# Mutating a minibinder against an archaeal DUF1795 domain-containing protein

Target, a DUF1795 domain-containing protein from Archaea: MAPSYSVYDNGEIKFEYPVKFEVKENNTKYADGDVLLLRAEIPEDDYYSENIEVFKWHNRSLDERLQEFSDNPFLTPLWRGEIQGRPAALDLLVSIGGCPVYHLNIQGQNDVYEITYTITTSNYPTRKITLGNETFEIPENFAHIIETLKFH

Starting minibinder: GRIYTEEEKERLAKELAEALLAVFRKAAPSVEYSAEYEVYETHALIRIYRAGIPQPQYQLVAKIEDLEAYIKMLR

This is the structural model for those sequences.
Amino acid sequence: MAPSYSVYDNGEIKFEYPVKFEVKENNTKYADGDVLLLRAEIPEDDYYSENIEVFKWHNRSLDERLQEFSDNPFLTPLWRGEIQGRPAALDLLVSIGGCPVYHLNIQGQNDVYEITYTITTSNYPTRKITLGNETFEIPENFAHIIETLKFH
Amino acid sequence: GRIYTEEEKERLAKELAEALLAVFRKAAPSVEYSAEYEVYETHALIRIYRAGIPQPQYQLVAKIEDLEAYIKMLR
Repeated sequence: MAPSYSVYDNGEIKFEYPVKFEVKENNTKYADGDVLLLRAEIPEDDYYSENIEVFKWHNRSLDERLQEFSDNPFLTPLWRGEIQGRPAALDLLVSIGGCPVYHLNIQGQNDVYEITYTITTSNYPTRKITLGNETFEIPENFAHIIETLKFH
Repeated sequence: GRIYTEEEKERLAKELAEALLAVFRKAAPSVEYSAEYEVYETHALIRIYRAGIPQPQYQLVAKIEDLEAYIKMLR
């Protein structure tokens, strides 16, 4: 039996993502200690249909991270609450072309972990997920990543 | 559908990037924004960055045939 999911696990954060995603970057370090932990995408045509990016934003609080978005004219805050006891925020960016980008930011000890999920097509599977007391219709693959997300 | 030359694709992608950049600069005049674009066979990728942050603040994937309509929407 072949697994339908790959596992990302760096000893701090763990989650499952579909095997059809191809990993493009892993542990790319930026200035000031920020890290792109994972970039993976589902190939389509000469580009992709869905994309995952996982960031570790060094030496930030959730509030500080959210302030970096605060002036974005395409941003819609969807939810604020906690995931596994950690302050968290879900935001949606919808382009002029209707392509959604979801941003989930979760407070770590001295860092913020962010999962950014990008859809580039108009027809993609969705399902419901519950965050706190609220229910959202989100991309199916993004829902699975969130539901399998663990902090060590 | 219409056939676009590489020069037309490049021009339209650049125009769209500039139009989007103007939207961000208007929304937050004190923030230093920049724009990048890439042209592919069937679509263009536009990204808007805030200085000092490696993640794009906004990204748009647009089919070549949609570029003119998007530019019109922003102007």

All structures and binding outcomes described here are computed predictions, with no experimental measurement behind them.

## T42K and V61A

The first variant combines T42K with V61A, and it is predicted to bind more tightly than the starting design. In a binder loop, T42 only grazes target D46, whereas K42 forms a backbone hydrogen bond with it. On the binder's third strand, A61 keeps the valine's contacts with target Y47 and T120. The new bond may explain the gain, but neither mutation is tested alone. Both are carried forward in the template, the best design so far, on which subsequent variants are built.

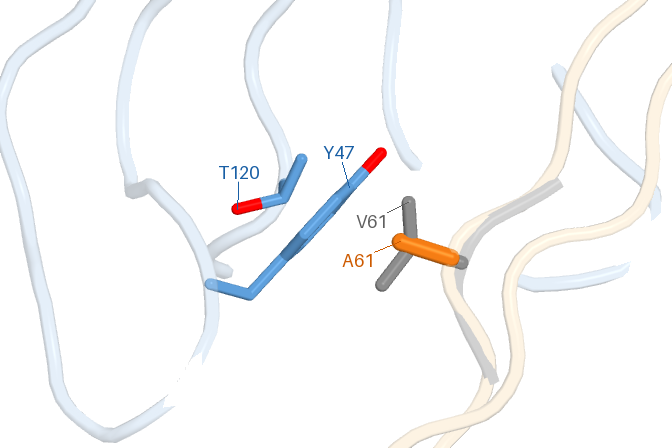
V61A beside target Y47 and T120, with the old side chain in gray, the new one in orange and target residues in blue. Throughout, dashed lines are the polar contacts of just the one model drawn; the description keeps to bonds found in a majority of the models.

## F24L

Following F24L, the modelled complex shows severely impaired binding. F24, in the binder's first helix, rests against target N72, P73 and F74. Leucine keeps P73 and F74 but loses N72, and the whole binder shifts, separating its L45 from target Y47 and its I53 from target E68. The broad aromatic ring probably seats the helix on this target loop in a way that leucine cannot.

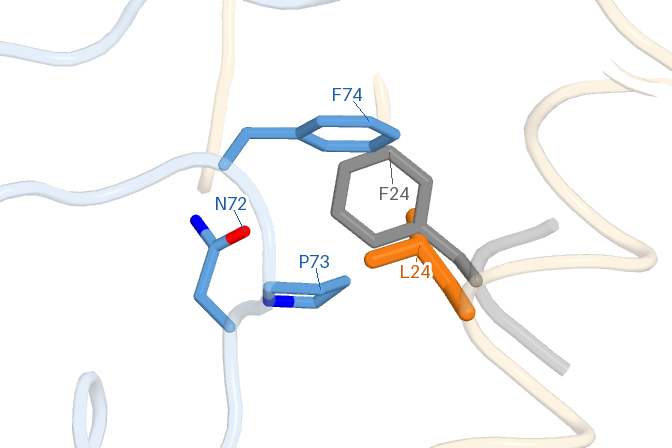
F24L with target N72, P73 and F74.

## K42D and Q55V

The pair K42D and Q55V is predicted to be strongly affinity-reducing. Binder loop residue Q55 lies against target F55 and W57 while hydrogen-bonding to R65, E114 and T116. Valine preserves the aromatic contacts but has no polar group for these bonds. Meanwhile, binder D42 gives up the backbone bond and brings a negative charge close to target D45 and D46. Either change could account for the decline.

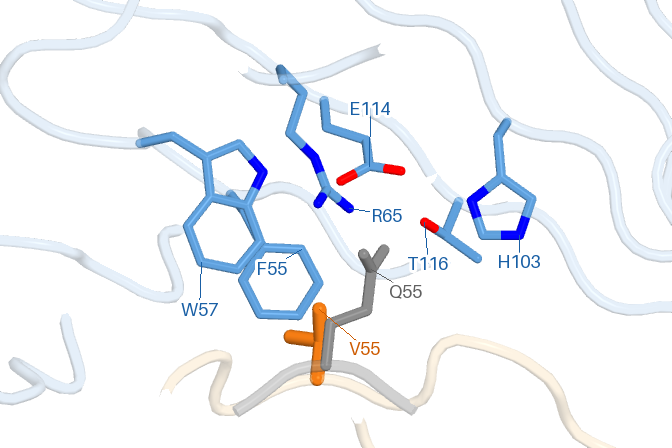
Q55V among target F55, W57, R65, E114 and T116.

## R47Y and Q57D

Relative to the template, R47Y with Q57D greatly weakens the predicted association. On the binder's second strand, R47 brushes the target's Y47, and the tyrosine replacing it finds no lasting partner. On the third strand, D57 retains the backbone hydrogen bond to target N72 but loses the glutamine's contact with target F69. A short, charged side chain may suit that aromatic neighbor poorly, although its share of the loss cannot be separated.

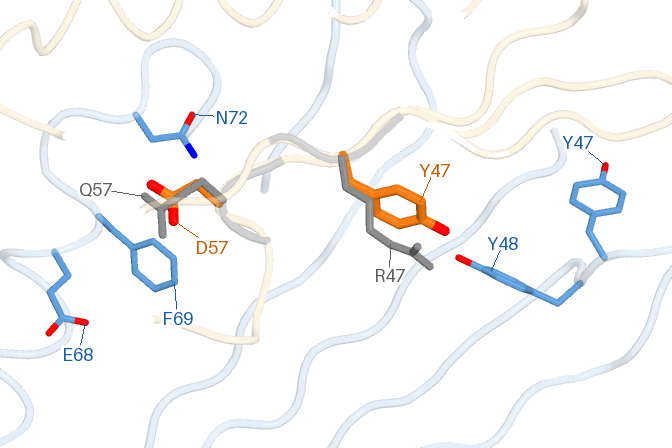
Binder mutations Q57D and R47Y with target Y47, Y48, E68, F69 and N72.

## E41M and Q55E

Predicted engagement of the target wanes with E41M and Q55E. In a binder loop, M41 trades a backbone hydrogen bond to target D46 for simple packing. Binder E55 keeps the aromatic contacts and the bond to target T116, and it forms a salt bridge with target R65, but it also sits near the like-charged E114. A neutral amide, able to both donate and accept hydrogen bonds, plausibly fits this mixed-charge site better.

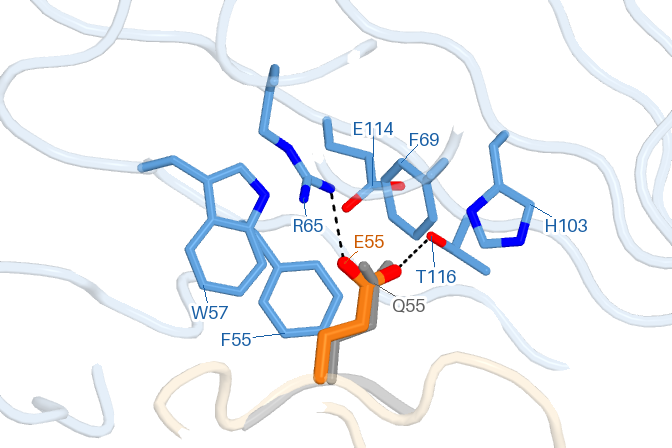
Q55E with target F55, W57, R65, E114 and T116.

## L60I

Under L60I, the computed affinity hardly moves. L60, on the binder's third strand, contacts target I96, and isoleucine keeps that contact while also reaching S95. The two similarly sized hydrophobic residues seem interchangeable here, and the added contact brings no evident benefit. The template retains leucine.

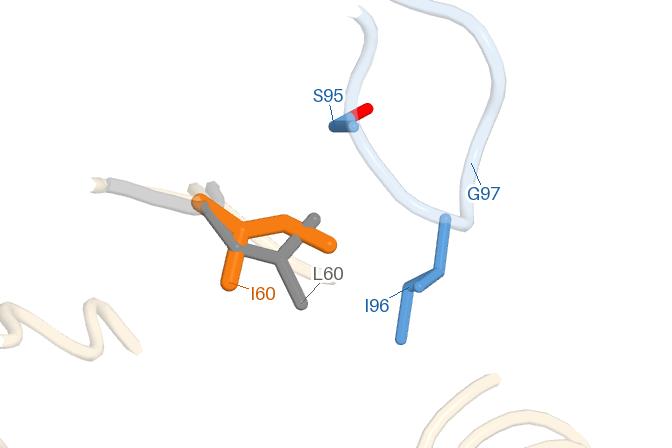
L60I beside target S95, I96 and G97.

## V23A and Q59E

This variant carries V23A and Q59E, and it is expected to bind more loosely than the template. V23 in the binder's first helix meets target P73 and F74, while alanine scarcely reaches P73. On the third strand, Q59 only skims target Y48, S95, V101 and T118, and E59 instead hydrogen-bonds to target Y47. Lost helix packing may outweigh that bond, or the new charge may itself be unfavorable.

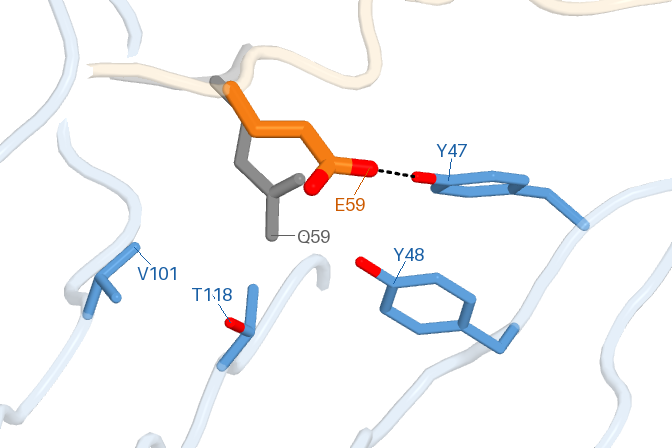
Q59E with target Y47, Y48, V101 and T118.

## F24I and A61G

After F24I and A61G, the complex shows greatly impaired predicted binding. The binder cannot be placed reliably on the target, so the new contacts are unknown. In the template, F24 covers target N72, P73 and F74, and A61 touches target Y47 and T120. Removing the ring from the helix and putting flexible glycine in the strand may undermine both patches at once.

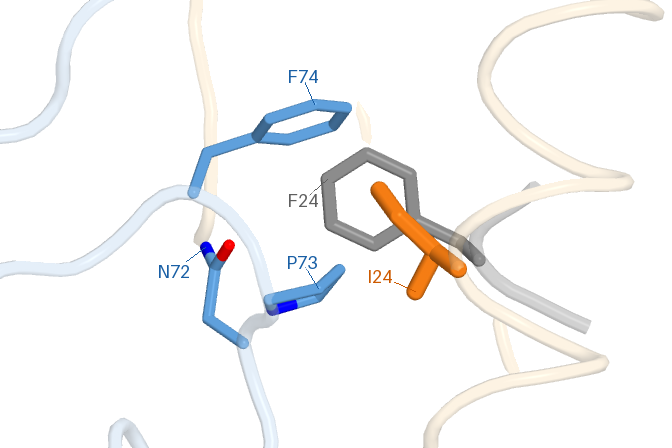
F24I with target N72, P73 and F74.

## A28L and Q55N

Together, A28L and Q55N are computed to be sharply affinity-reducing. Binder loop position 28 touches target D71 as either alanine or leucine. Binder N55 stays against target F55 and W57 and bonds to E114, but no longer to R65 or T116. Binder Y58 and L60 also lose their interactions with target I96. Asparagine offers the same amide on a shorter stem, which suggests that reach matters at position 55, though L28 may contribute too.

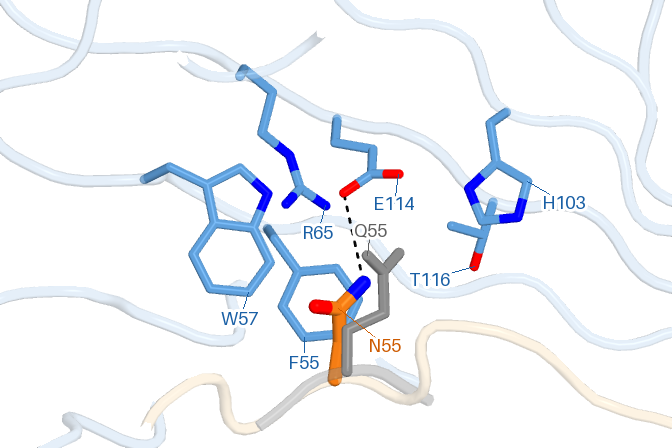
Q55N among target F55, W57, R65, E114 and T116.

## R50N

Compared with the template, R50N weakens the modelled association by a wide margin. From the binder's second strand, R50 hydrogen-bonds to the backbone of target E68, in a helix. Asparagine makes only glancing contact there, and the backbone bond between binder K42 and target D46 also disappears. Arginine's length is probably what delivers a hydrogen-bond donor to the target backbone.

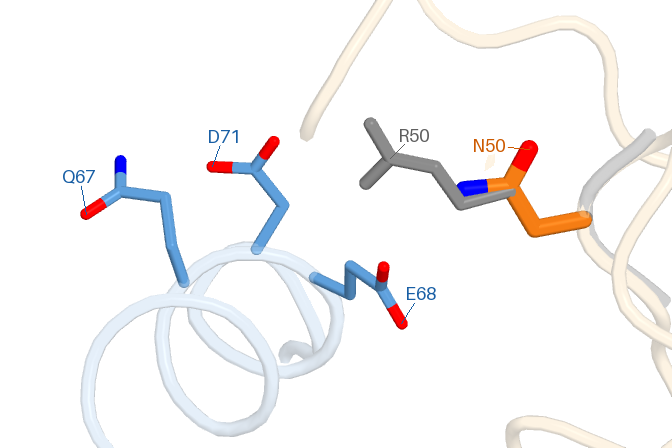
R50N near target Q67, E68 and D71.

## A27K and Y58F

With A27K and Y58F, predicted engagement falls steeply. K27 in the binder's first helix touches target P73, as alanine does. On the third strand, F58 preserves the ring contacts with target F74 and S95, but without the hydroxyl it cannot bond to the backbone of target I96. Binder L60 loses hold of I96 as well. The missing hydroxyl is a plausible cause, but so is the added bulk at position 27.

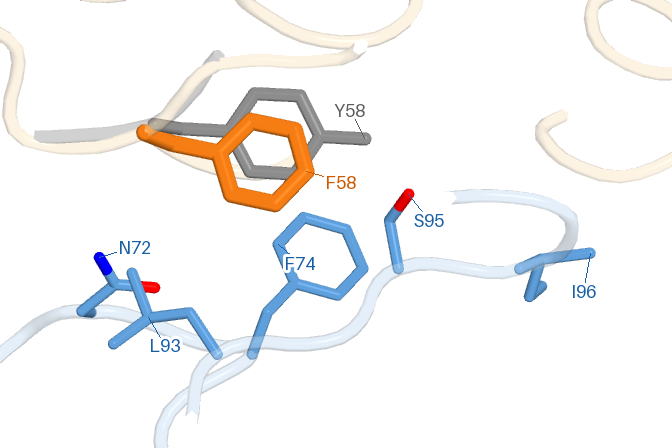
Y58F with target F74, S95 and I96.

## A27V

Under A27V, the predicted affinity moves far downward. Both side chains meet target P73, and the only interaction lost is the backbone bond from binder K42 to target D46, so the contacts do not readily explain so large an effect. Space against the proline may be tight, or β-branched valine may sit poorly in the helix.

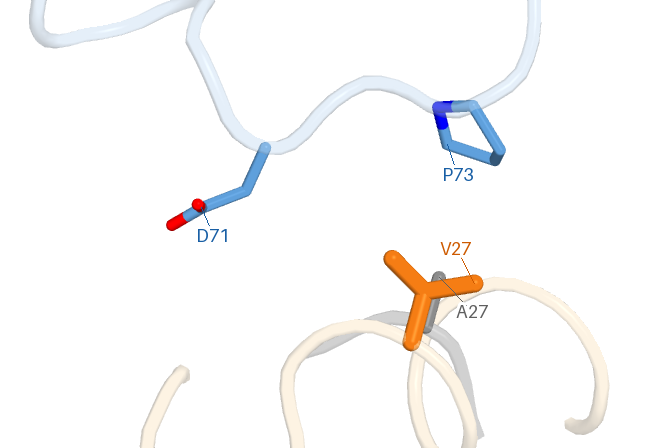
A27V beside target D71 and P73.

## K42I and Q59L

Here the mutations are K42I and Q59L, and the result is predicted to be a looser binder than the template. Binder I42 loses the backbone hydrogen bond and merely skirts target D45 and D46. Binder L59, like glutamine, makes only faint contact with target Y48, V101 and T118. The variant appears to surrender a polar interaction at the acidic loop without gaining firm packing on the strand.

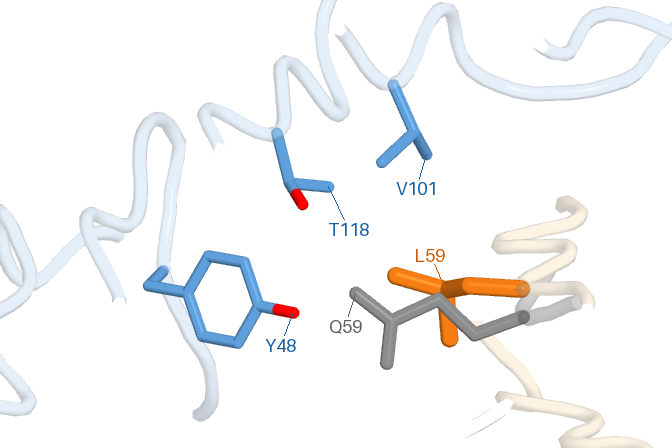
Q59L with target Y48, V101 and T118.

## I53R and Q57F

Following I53R and Q57F, modelled binding is heavily impaired. Binder loop residue R53 replaces packing against target E68 with a salt bridge. Binder F57 keeps the backbone bond to target N72 and spreads across F69, D71 and N72. However, binder Q55 loses its bond to target T116, Y58 its bond to target I96, and K42 its bond to target D46. The local gains seem to come at the expense of established hydrogen bonds.

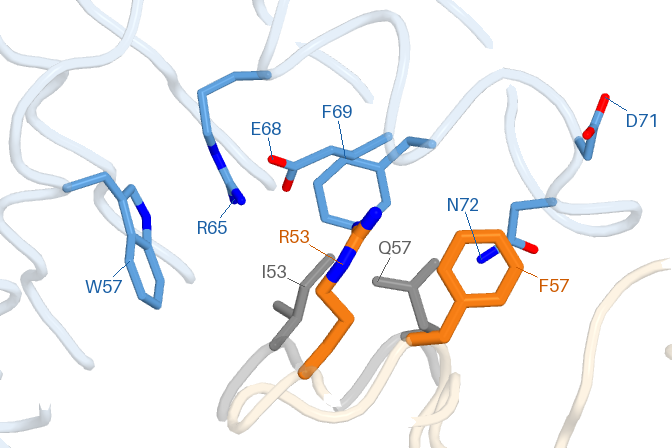
Q57F and I53R with target E68, F69, D71 and N72.

## L45D and Q59F

The combination of L45D and Q59F is affinity-reducing in the prediction. On the binder's second strand, D45 stays against target Y47 and adds a hydrogen bond to it, while binder F59 settles against target T118. Binder K42 loses its bond to target D46, and binder E41 now lies close to that same acid. Extra negative charge near the target's acidic loop may be the liability, though the pairing leaves each mutation's effect open.

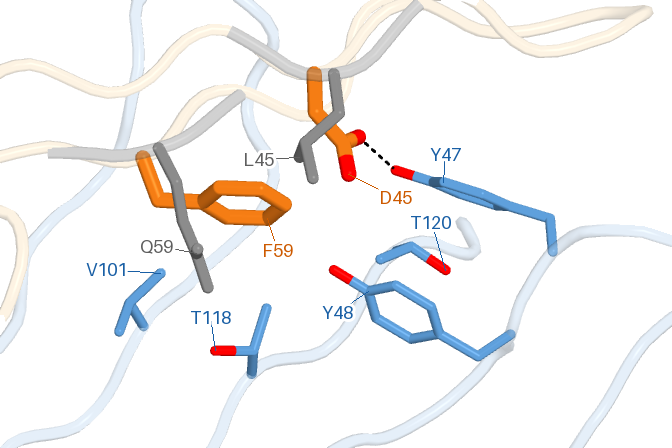
Q59F and L45D with target Y47, V101, T118 and T120.

## R50N and Y58N

Relative to the template, R50N with Y58N greatly weakens the computed association. Binder N50 has no stable contact with the target, so the bond to the E68 backbone is gone. Binder N58 hydrogen-bonds to target S95 but forfeits the tyrosine's ring packing and its bond to target I96. Because R50N is already very damaging alone, the cost of Y58N remains uncertain.

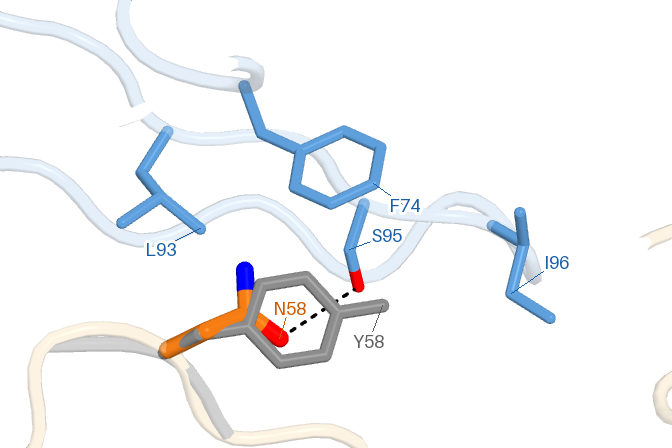
Y58N with target F74, L93, S95 and I96.

## A61I

Predicted engagement of the target intensifies with A61I. Isoleucine meets the same target residues as alanine, Y47 and T120, but offers more nonpolar surface, and its β-branched shape suits a strand. Elsewhere, binder K42 gains a salt bridge with target D45, H43 a backbone bond to target D46, and Y58 a contact with target L93. The result suggests that the earlier gain with T42K and V61A does not reflect a need for a small residue here. I61 joins K42 in the template.

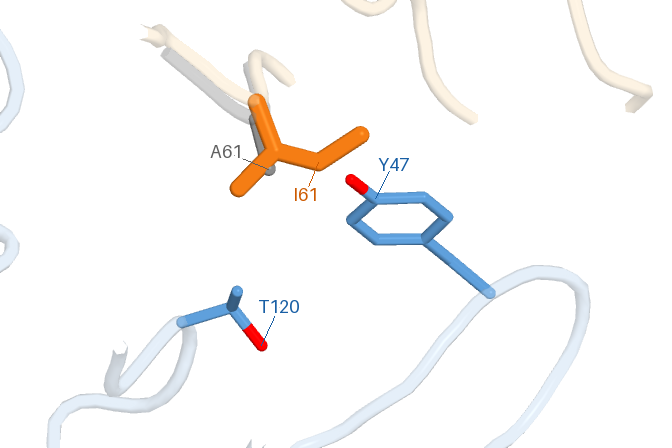
A61I beside target Y47 and T120.

## Q55M

Under Q55M, the expected affinity drops far below that of the new template. Methionine lies against target F55, W57, E114 and T116, but forms none of glutamine's hydrogen bonds to R65, E114 and T116. Binder Y58 also parts from target L93. As a lone mutation, this is the clearest indication that filling the site is not enough and that its polar groups need partners.

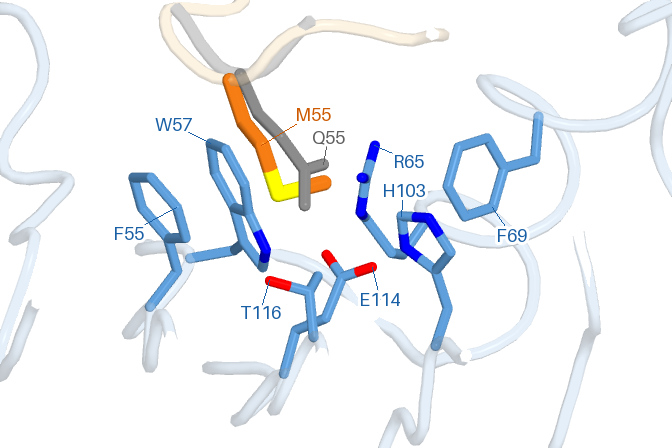
Q55M among target F55, W57, R65, E114 and T116.

## Q59F and L60G

This variant pairs Q59F with L60G, and it is predicted to bind more tightly than the template. Binder Q59, which in this template hydrogen-bonds to target Y48, gives way to a ring lying across target C99, V101, T118 and T120. Binder G60 loses the leucine's contact with target I96 and only brushes S95. However, binder M73 now reaches I96, I61 reaches target C99, and V23 meets target P73.

The added packing apparently outweighs the loss of binder Y40, E41 and K42 interactions with target Y47, D46 and D45, respectively. Glycine may let the strand settle closer, but Q59F also occurs in a poorer variant with L45D, and neither mutation can be credited alone. Both are kept.

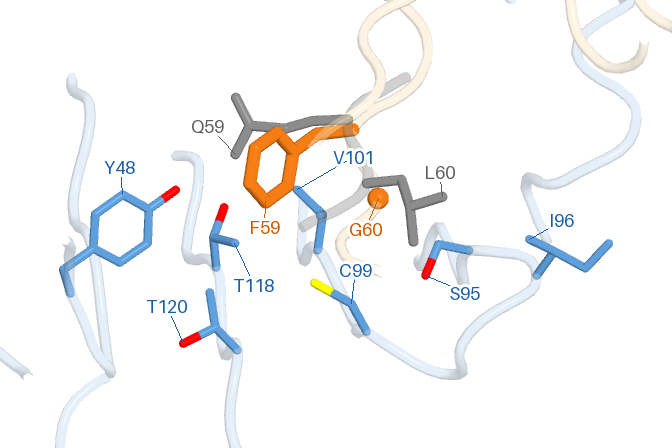
Q59F and L60G with target S95, I96, C99, V101, T118 and T120.

## T42K, Q59F, L60G and V61I together

The best design overall is this last variant: GRIYTEEEKERLAKELAEALLAVFRKAAPSVEYSAEYEVYEKHALIRIYRAGIPQPQYFGIAKIEDLEAYIKMLR

It differs from the start by T42K, Q59F, L60G and V61I, the isoleucine arriving by way of alanine. Its predicted binding is far better than that of the starting design, and its interface is modelled with confidence.

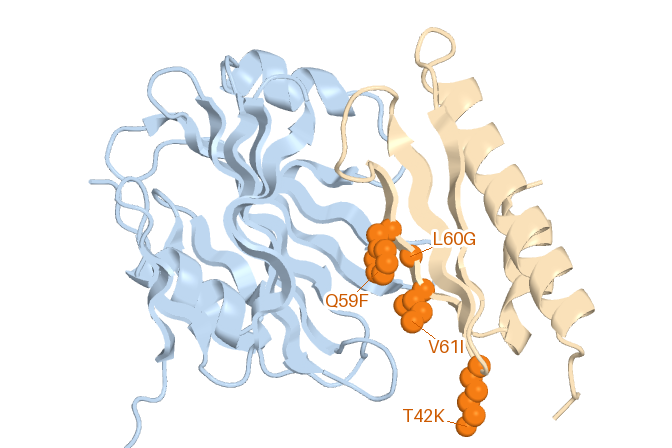
The final complex, with the target in pale blue, the binder in pale orange and side chains that differ from the start as orange spheres.

## What this target wants from a binder

Against the target's loop from N72 to F74, the predictions favor a closely fitted nonpolar helix face, made of binder L20, V23, an aromatic F24 and a small A27. Across the target's sheet and neighboring Y47, they favor isoleucine at binder position 61 and, in its company, phenylalanine at 59 paired with glycine at 60. Binder Y70, M73 and L74 cover target I96 from the second helix.

The favored polar contacts depend on both reach and chemistry. Binder Q55 supplies a neutral amide to target R65, E114 and T116, and every variant replacing it fares worse. Binder R50 provides a long donor for the backbone of target E68. Binder Q57 and Y58, which bond to target N72 and I96, also appear worth keeping, as does K42 by the acidic loop, although that evidence comes from paired mutations.

The predictions disfavor aliphatic replacements for binder F24, added bulk at 27, a shortened side chain at 50, and shorter, charged or nonpolar residues at 55. More tentatively, they argue against new acids near target D45 and D46, and against adding a salt bridge or a ring where it costs the hydrogen bonds of binder Q55 and Y58.